Q: The target is a DNA modification methylase from Micrococcaceae, possibly a single domain of it: MLAACSGAPEEDTYAIANGVNAEVGGIEVRSLLVVSAAESEPGRVLGTLFNRSQEPVEVTIADPDDKVSVAVKGDSSHEFDTNPAILESVEDIPGSRVTLTISAGPDSQELQVPVLDGTLEAYRPYLPLR

The starting binder is an antibody Fv: VH: QVQLQESGPGLVKPSETLSLTCTVSGFSVSDYDWHWVRQAPGKGLEWLGVIYLGGSTVYNTPFTSRLTISVDTSKNQFSLKLSSVTAADTAVYYCARPDDYTFDHWGQGTLVTVSS VL: EIVLTQSPDFQSVTPKEKVTITCRASQSVSNFLHWYQQKPDQSPKLLIKHASQSVSGIPSRFSGSGSGTDFTLTINSLEAEDAATYYCQQTVGLPLTFGQGTKLEIK

Predicted complex (target, then binder):
């Protein structure tokens, strides 16, 4: 019995990686993830940005070599799941984490973002095009 | 100006391996991701797969066991091998370059007929 | 997999008329929907990108509109050279998919 002794919720056969949540300035970051096929391949950003302020905010998501930017209207959200944002080369292997800097105006924060294995069937639809 | 040219045998016997090469001019094959698309006679376009800059490949589900896409940087070429072909694999095969989420350049296409 | 359904499958058209071709996606593709023209014995040619953006070298009679799931390609004054098959394509996710095609012929 796999879960008998520990009730370990981490030992799911079909575990879905948890995205990273954060607040950066007036932006709530929800379920931030990257999907990639392999180290040094393109990575697609998934997740949602919520702008809880009344002013538009330009949000930048960057690794050392690349960045993506999106403008989020005041009191609005941006869903990456249906609006592709591609980092050109993710140097971390699937199953690890990539360090991304999230900037919202003058505020910024580094996050350790999971890199999902795009070869898994559940994430295959999110493998990037450039 | 980027140019793509497919080459390879026009006739392949059933159960054998279809092998095609795309020769790239105007850019280095190492600078882009590269795609293969095919079109059976009188039918629509079917995406086969991509090879990314870093060498990883992603294949459309029906082809995962039979398709190999590879790059030869010394010849500035990328290639397609499709094993165990049947008449259903008869098609015009295109190589394509992605840019700005579209295919802005296509090869001229090469017809491959699978016939005994 | 995102299915793109075009309408009509086939249309016989008179020169100088306005032609409308639709593409419906099985789920939202945002504006990552593109149109290609394919003339007989030729490779596809990009006409419209990102639903409505013009492409250099494409006649202005071609235009696109739509977002999300419903898209339209319009040819405002058909020329004889526009006899071709037209495909929509989504690039929001893999596998990349095309509509089944719309063939235009000249009356």

What is the site like?

A: It is mostly loops: target Pro42, Asp81 to Pro84, Ile86, and Leu127 to the C-terminal Arg130. Target Arg44 lies in a strand, and Arg124 and Pro125 are helical. All structures and binding outcomes here are computed predictions, not measurements. Numbering runs sequentially along each chain and follows no antibody scheme.

Q: Each trial modifies the best design so far, the template. Which direction does predicted binding move with VL L96N?

A: Downward. The replacement puts a polar amide where CDR-L3 has a hydrophobic leucine. Neither the starting design nor this variant is placed reliably on the target, so contacts cannot explain the drop.

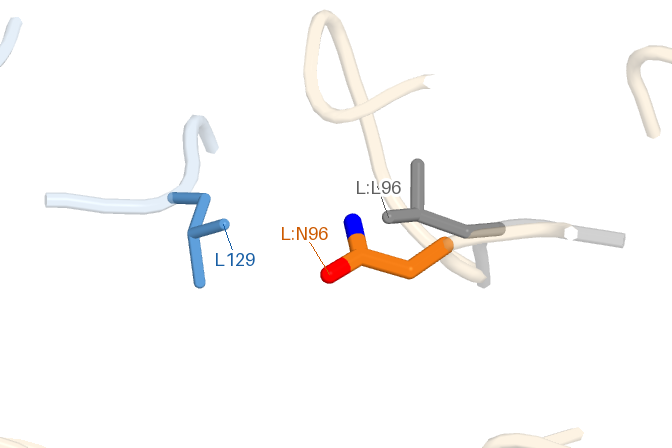
VL L96N is shown with target Leu129, with the old side chain gray, the new one orange and the target blue. The close-ups each come from a single predicted structure, whose polar contacts are dashed; only those that persist from model to model count as bonds in the text.

Q: What is the predicted impact of VL L94R on binding strength?

A: It is predicted to decrease. Another CDR-L3 leucine gives way, here to a long, positively charged arginine. The position may prefer a nonpolar side chain, but the binding geometry is too uncertain to say why.

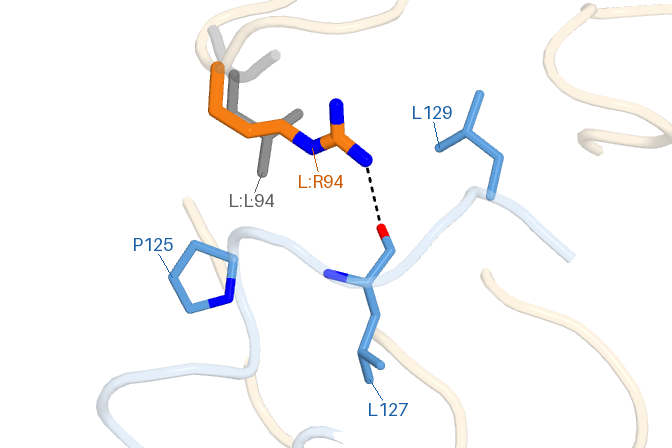
VL L94R is shown with target Pro125, Leu127 and Leu129, with the old binder laid onto the new pose.

Q: True or false: VL F32I is expected to outperform the template.

A: False, it is expected to underperform. Isoleucine keeps this CDR-L1 position hydrophobic but trades a flat ring for a branched chain. The ring may matter, though there is no dependable complex to confirm it.

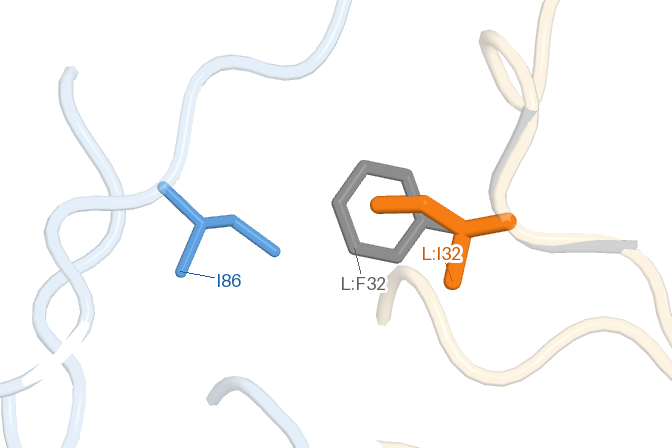
VL F32I is shown with target Ile86, with the old binder superimposed on the new pose.

Q: Would VH Y59R/D100F be predicted to bind better or worse than the template?

A: Worse. CDR-H2 exchanges an aromatic residue for a positive charge, while CDR-H3 exchanges a negative charge for an aromatic residue. The placement remains uncertain, and neither replacement can be blamed individually.

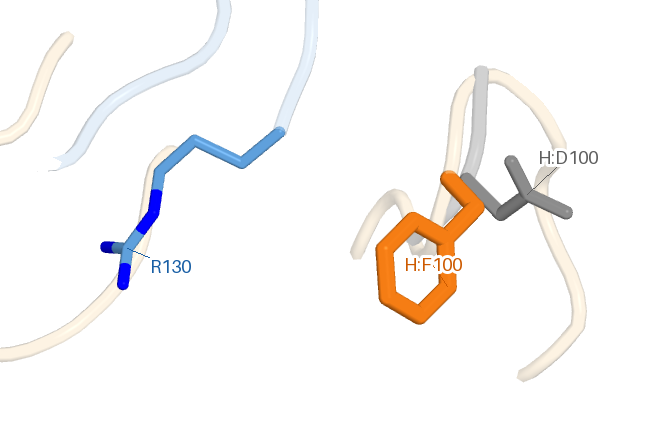
VH D100F is shown with target Arg130, with the old binder laid onto the new pose.

Q: Is VH Y101D/VL L94D likely to gain or lose affinity?

A: It is predicted to lose affinity. A CDR-H3 tyrosine and a CDR-L3 leucine both become small, acidic aspartates. Carboxylates are costly to bury, but without a trustworthy pose that is only a possible reason.

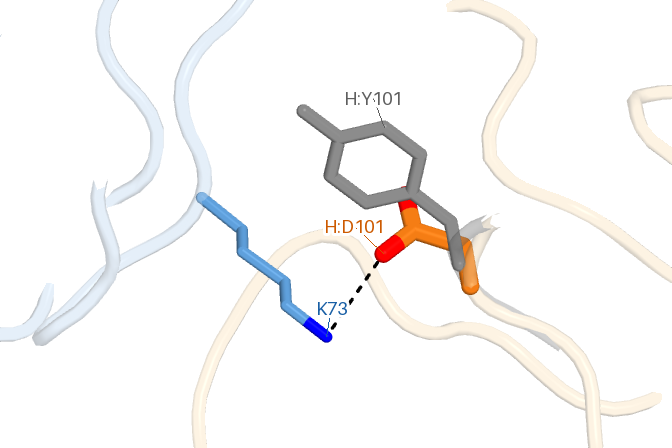
VH Y101D is shown with target Lys73, with the old binder superimposed on the new pose.

Q: Which way does predicted binding move with VH Y101D alone?

A: Downward. This replacement is therefore unfavorable even with VL Leu94 intact. No reliable contacts account for it, and the starting design remains the template.

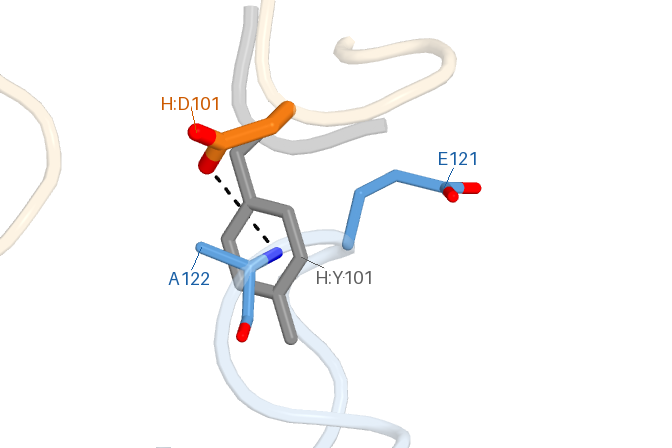
VH Y101D is shown with target Glu121 and Ala122, with the old binder laid onto the new pose.

Q: What impact does VH P98T have?

A: Predicted binding strength increases greatly. The Fv now takes a well-defined position, with VH Thr98 of CDR-H3 resting against target Leu129. Threonine has a methyl group for packing and frees the backbone from proline's ring, either of which may help the loop settle in this particular sequence. The replacement is carried forward.

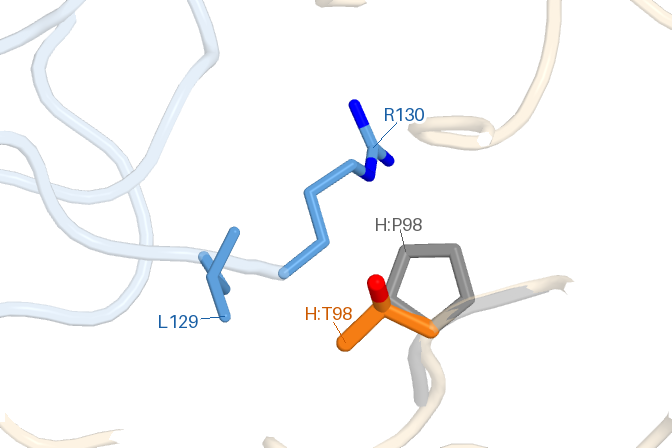
VH P98T is shown with target Leu129 and Arg130, with the old binder superimposed on the new pose.

Q: True or false: VL L94W is predicted to outperform this new template.

A: False, it is predicted to underperform by a wide margin. VL Leu94 lies against target Pro125, and their backbones share a hydrogen bond. Tryptophan spreads across target Pro125, Tyr126 and Leu129 and hydrogen bonds to the backbone of Pro125 and Leu127, but the backbone-to-backbone pairing is gone.

Elsewhere, VH Tyr52 leaves target Leu129 and VL Ser30 leaves target Pro84, although VH gains contacts with target Pro42, Leu127 and Arg130. The bulky indole probably disturbs a fit that suits leucine.

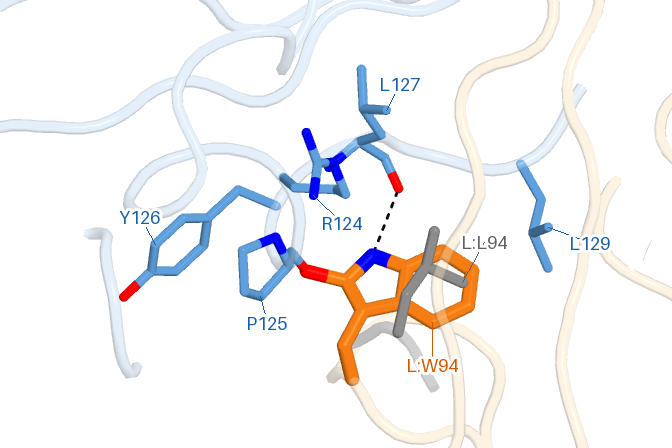
VL L94W is shown with target Arg124, Pro125, Tyr126, Leu127 and Leu129.

Q: Would VH D99W/D100W bind better or worse than the template?

A: Worse, according to the prediction. In CDR-H3, VH residue 99 only grazes target Arg130, whether as aspartate or tryptophan. VH Trp100 keeps the backbone hydrogen bond to that arginine and adds packing against target Glu88. VH Tyr101 reaches target Pro42, but VH Thr98 comes off target Leu129. The large rings may crowd the loop, or the negative charge near the arginine may be missed; the trial does not separate the replacements.

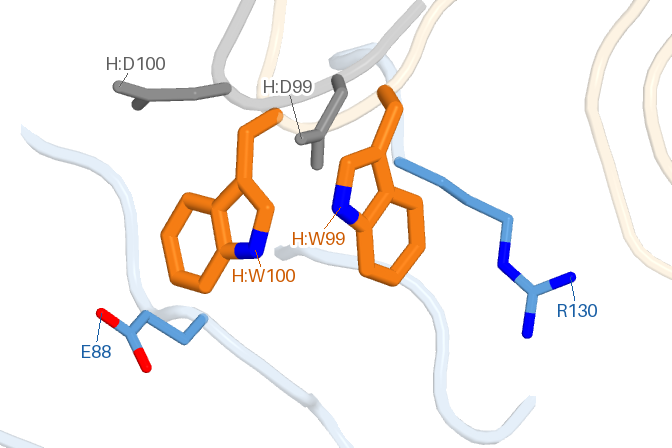
VH D99W/D100W is shown with target Glu88 and Arg130.

Q: Is VH Y101V likely to gain or lose affinity?

A: Likely neither; predicted affinity roughly holds. VH Tyr101 lies against target Ile86 and Leu129, hydrogen bonds to the backbone of Leu129, and pairs its own backbone with that of target Arg130. Valine retains just the Leu129 packing and the backbone pairing.

VH Thr98 and VL Thr91 lose touch with target Leu129, while VH Tyr52 gains a hydrogen bond to the backbone of target Leu127. A smaller nonpolar side chain seems sufficient here, but offers no advantage, so the template keeps tyrosine.

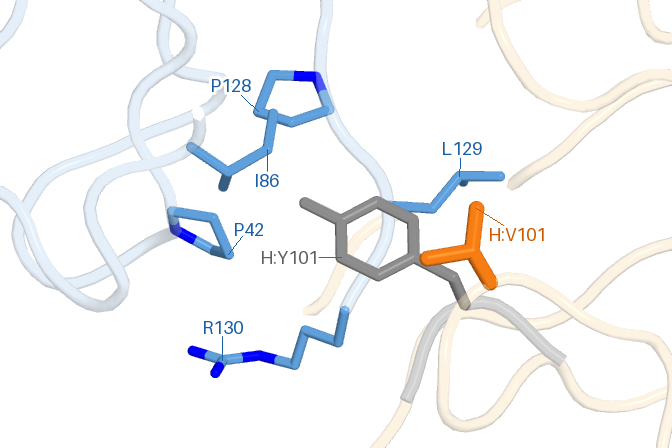
VH Y101V is shown with target Pro42, Ile86, Pro128, Leu129 and Arg130.

Q: Which direction does predicted binding move with VL S30Y?

A: Downward. In CDR-L1, VL Ser30 touches target Pro84. Tyrosine extends that contact to target Thr82 and Asn83, hydrogen bonding to their backbone.

The effects reach VH, where Asp33 swaps a hydrogen bond to the backbone of target Arg130 for a salt bridge, and VH Leu53 meets the same arginine. VH Tyr52 moves from target Leu129 to Pro42, and VH Val58 loses target Arg124. The local gains may come at the expense of the overall fit.

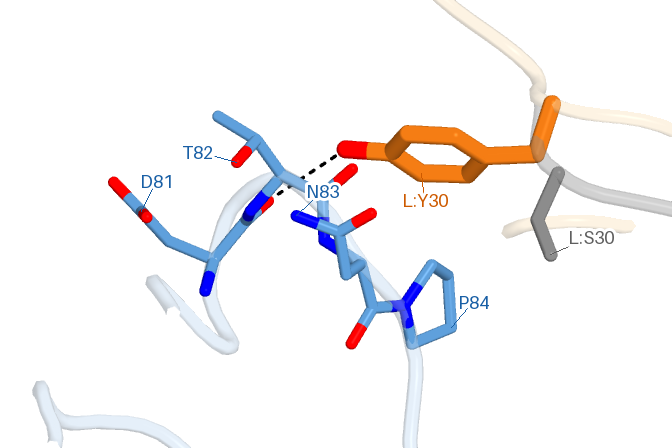
VL S30Y is shown with target Asp81, Thr82, Asn83 and Pro84.

Q: How does VL F32Y affect binding strength?

A: Predicted strength rises sharply, and the replacement joins VH P98T in the template. Both rings sit against target Ile86, and the added hydroxyl has no evident hydrogen bond to the target. VH Leu53 gains contact with target Arg130, VH Tyr101 leaves target Ile86, and VH Asp33 is no longer close to the like charge of target Glu41. Reduced repulsion may contribute, but the contacts do not fully explain so large a gain.

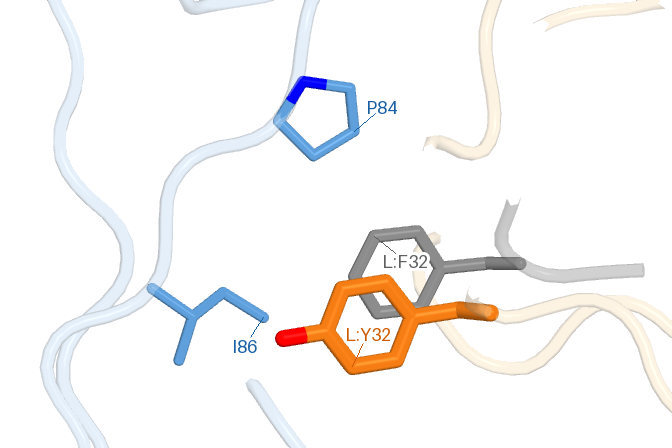
VL F32Y is shown with target Pro84 and Ile86.

Q: True or false: VH Y101N is expected to outperform the template.

A: False, it is expected to bind more weakly. Asparagine preserves the backbone pairing with target Arg130 but loses tyrosine's packing against target Leu129 and Arg130, along with the hydrogen bond to the Leu129 backbone. VH Asp33 also returns to the vicinity of target Glu41. Since valine is tolerated in an earlier template, while aspartate and asparagine fare worse, nonpolar packing appears to be what this position supplies.

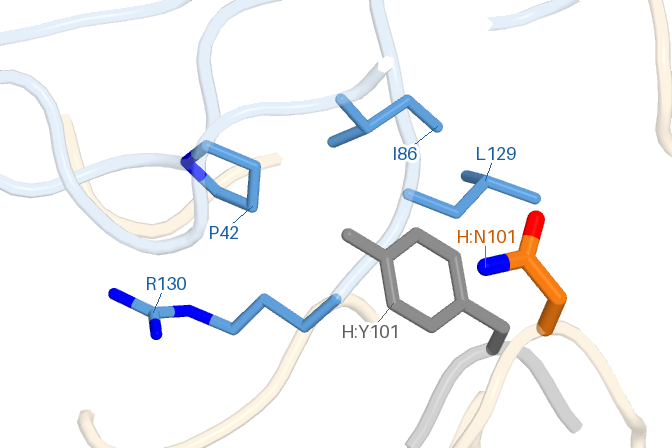
VH Y101N is shown with target Pro42, Ile86, Leu129 and Arg130.

Q: Would VH D33A/Y101E bind better or worse than the template?

A: Far worse in the prediction, and the Fv no longer has a reliable placement. In the template, VH Asp33 of CDR-H1 only brushes target Leu129 and Arg130, whereas VH Tyr101 packs and hydrogen bonds there. A charged glutamate plausibly suits that nonpolar contact poorly, but the alanine may share responsibility.

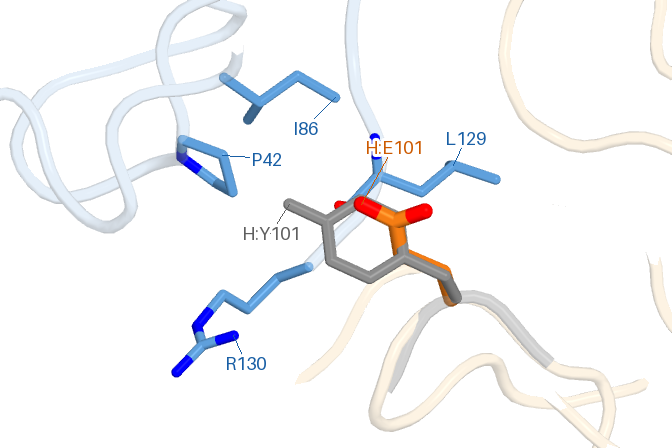
VH Y101E is shown with target Pro42, Ile86, Leu129 and Arg130.

Q: Is VH Y52L/T98P likely to gain or lose affinity?

A: It is predicted to gain affinity, and both replacements are kept. In CDR-H2, VH Tyr52 contacts target Ala37, Leu127 and Leu129 and hydrogen bonds to the Leu127 backbone; leucine contacts only Leu129. VH residue 98 returns to proline, leaving target Leu129 and just skimming Arg130.

VL Leu94 now reaches target Leu129, and VH Tyr101 reaches target Pro42. Meanwhile VH His35 loses target Leu129, and target Arg130 loses its packing with VH Leu53 and its backbone bond with VH Asp100. The leucines may fit together more snugly, though neither replacement earns separate credit. Threonine at VH 98 is evidently dispensable in this setting.

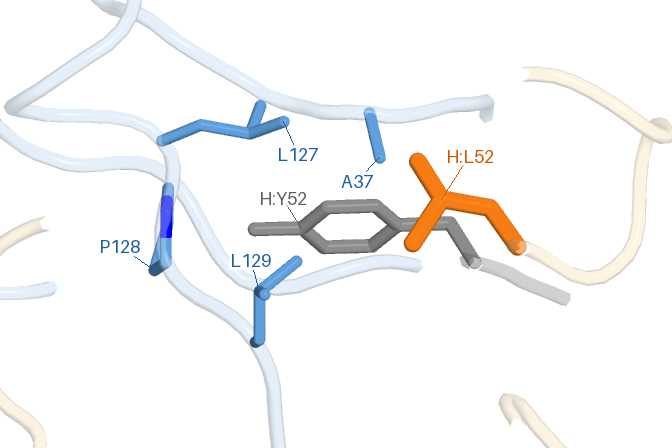
VH Y52L is shown with target Ala37, Leu127, Pro128 and Leu129.

Q: Which design ranks best overall?

A: The one that differs from the start by VH Y52L and VL F32Y. It has a confidently modelled interface and is predicted to bind far better than the start. Its sequence is: VH: QVQLQESGPGLVKPSETLSLTCTVSGFSVSDYDWHWVRQAPGKGLEWLGVILLGGSTVYNTPFTSRLTISVDTSKNQFSLKLSSVTAADTAVYYCARPDDYTFDHWGQGTLVTVSS VL: EIVLTQSPDFQSVTPKEKVTITCRASQSVSNYLHWYQQKPDQSPKLLIKHASQSVSGIPSRFSGSGSGTDFTLTINSLEAEDAATYYCQQTVGLPLTFGQGTKLEIK

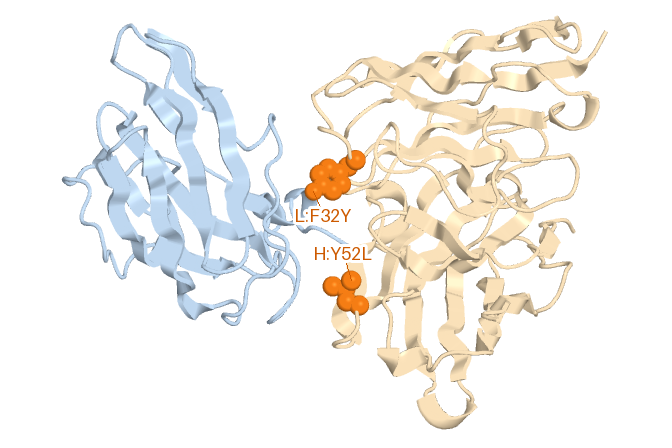
The final complex is shown with the target pale blue, the binder pale orange and the side chains that differ from the start as orange spheres.

Q: What does this target want from a binder?

A: The predictions favor nonpolar packing around target Leu129, supplied by VH Leu52, VH Tyr101 and VL Leu94. VH Tyr101 also covers target Pro42 and Arg130, though valine ties with it in an earlier template. At VL 94 they favor leucine, which lies against target Pro125 and pairs with its backbone. At VL 32 they favor an aromatic ring against target Ile86, preferably tyrosine. VH Val58 adds packing against target Arg124, while VL Val92 meets target Pro84 and hydrogen bonds through its backbone to target Arg44. The choice between threonine and proline at VH 98 may depend on the surrounding residues.

The predictions disfavor acidic or small polar side chains at VH 101, arginine or tryptophan at VL 94, asparagine at VL 96 and isoleucine at VL 32. They also disfavor tyrosine at VL 30 and paired tryptophans at VH 99 and 100, even though those larger side chains touch more of the target.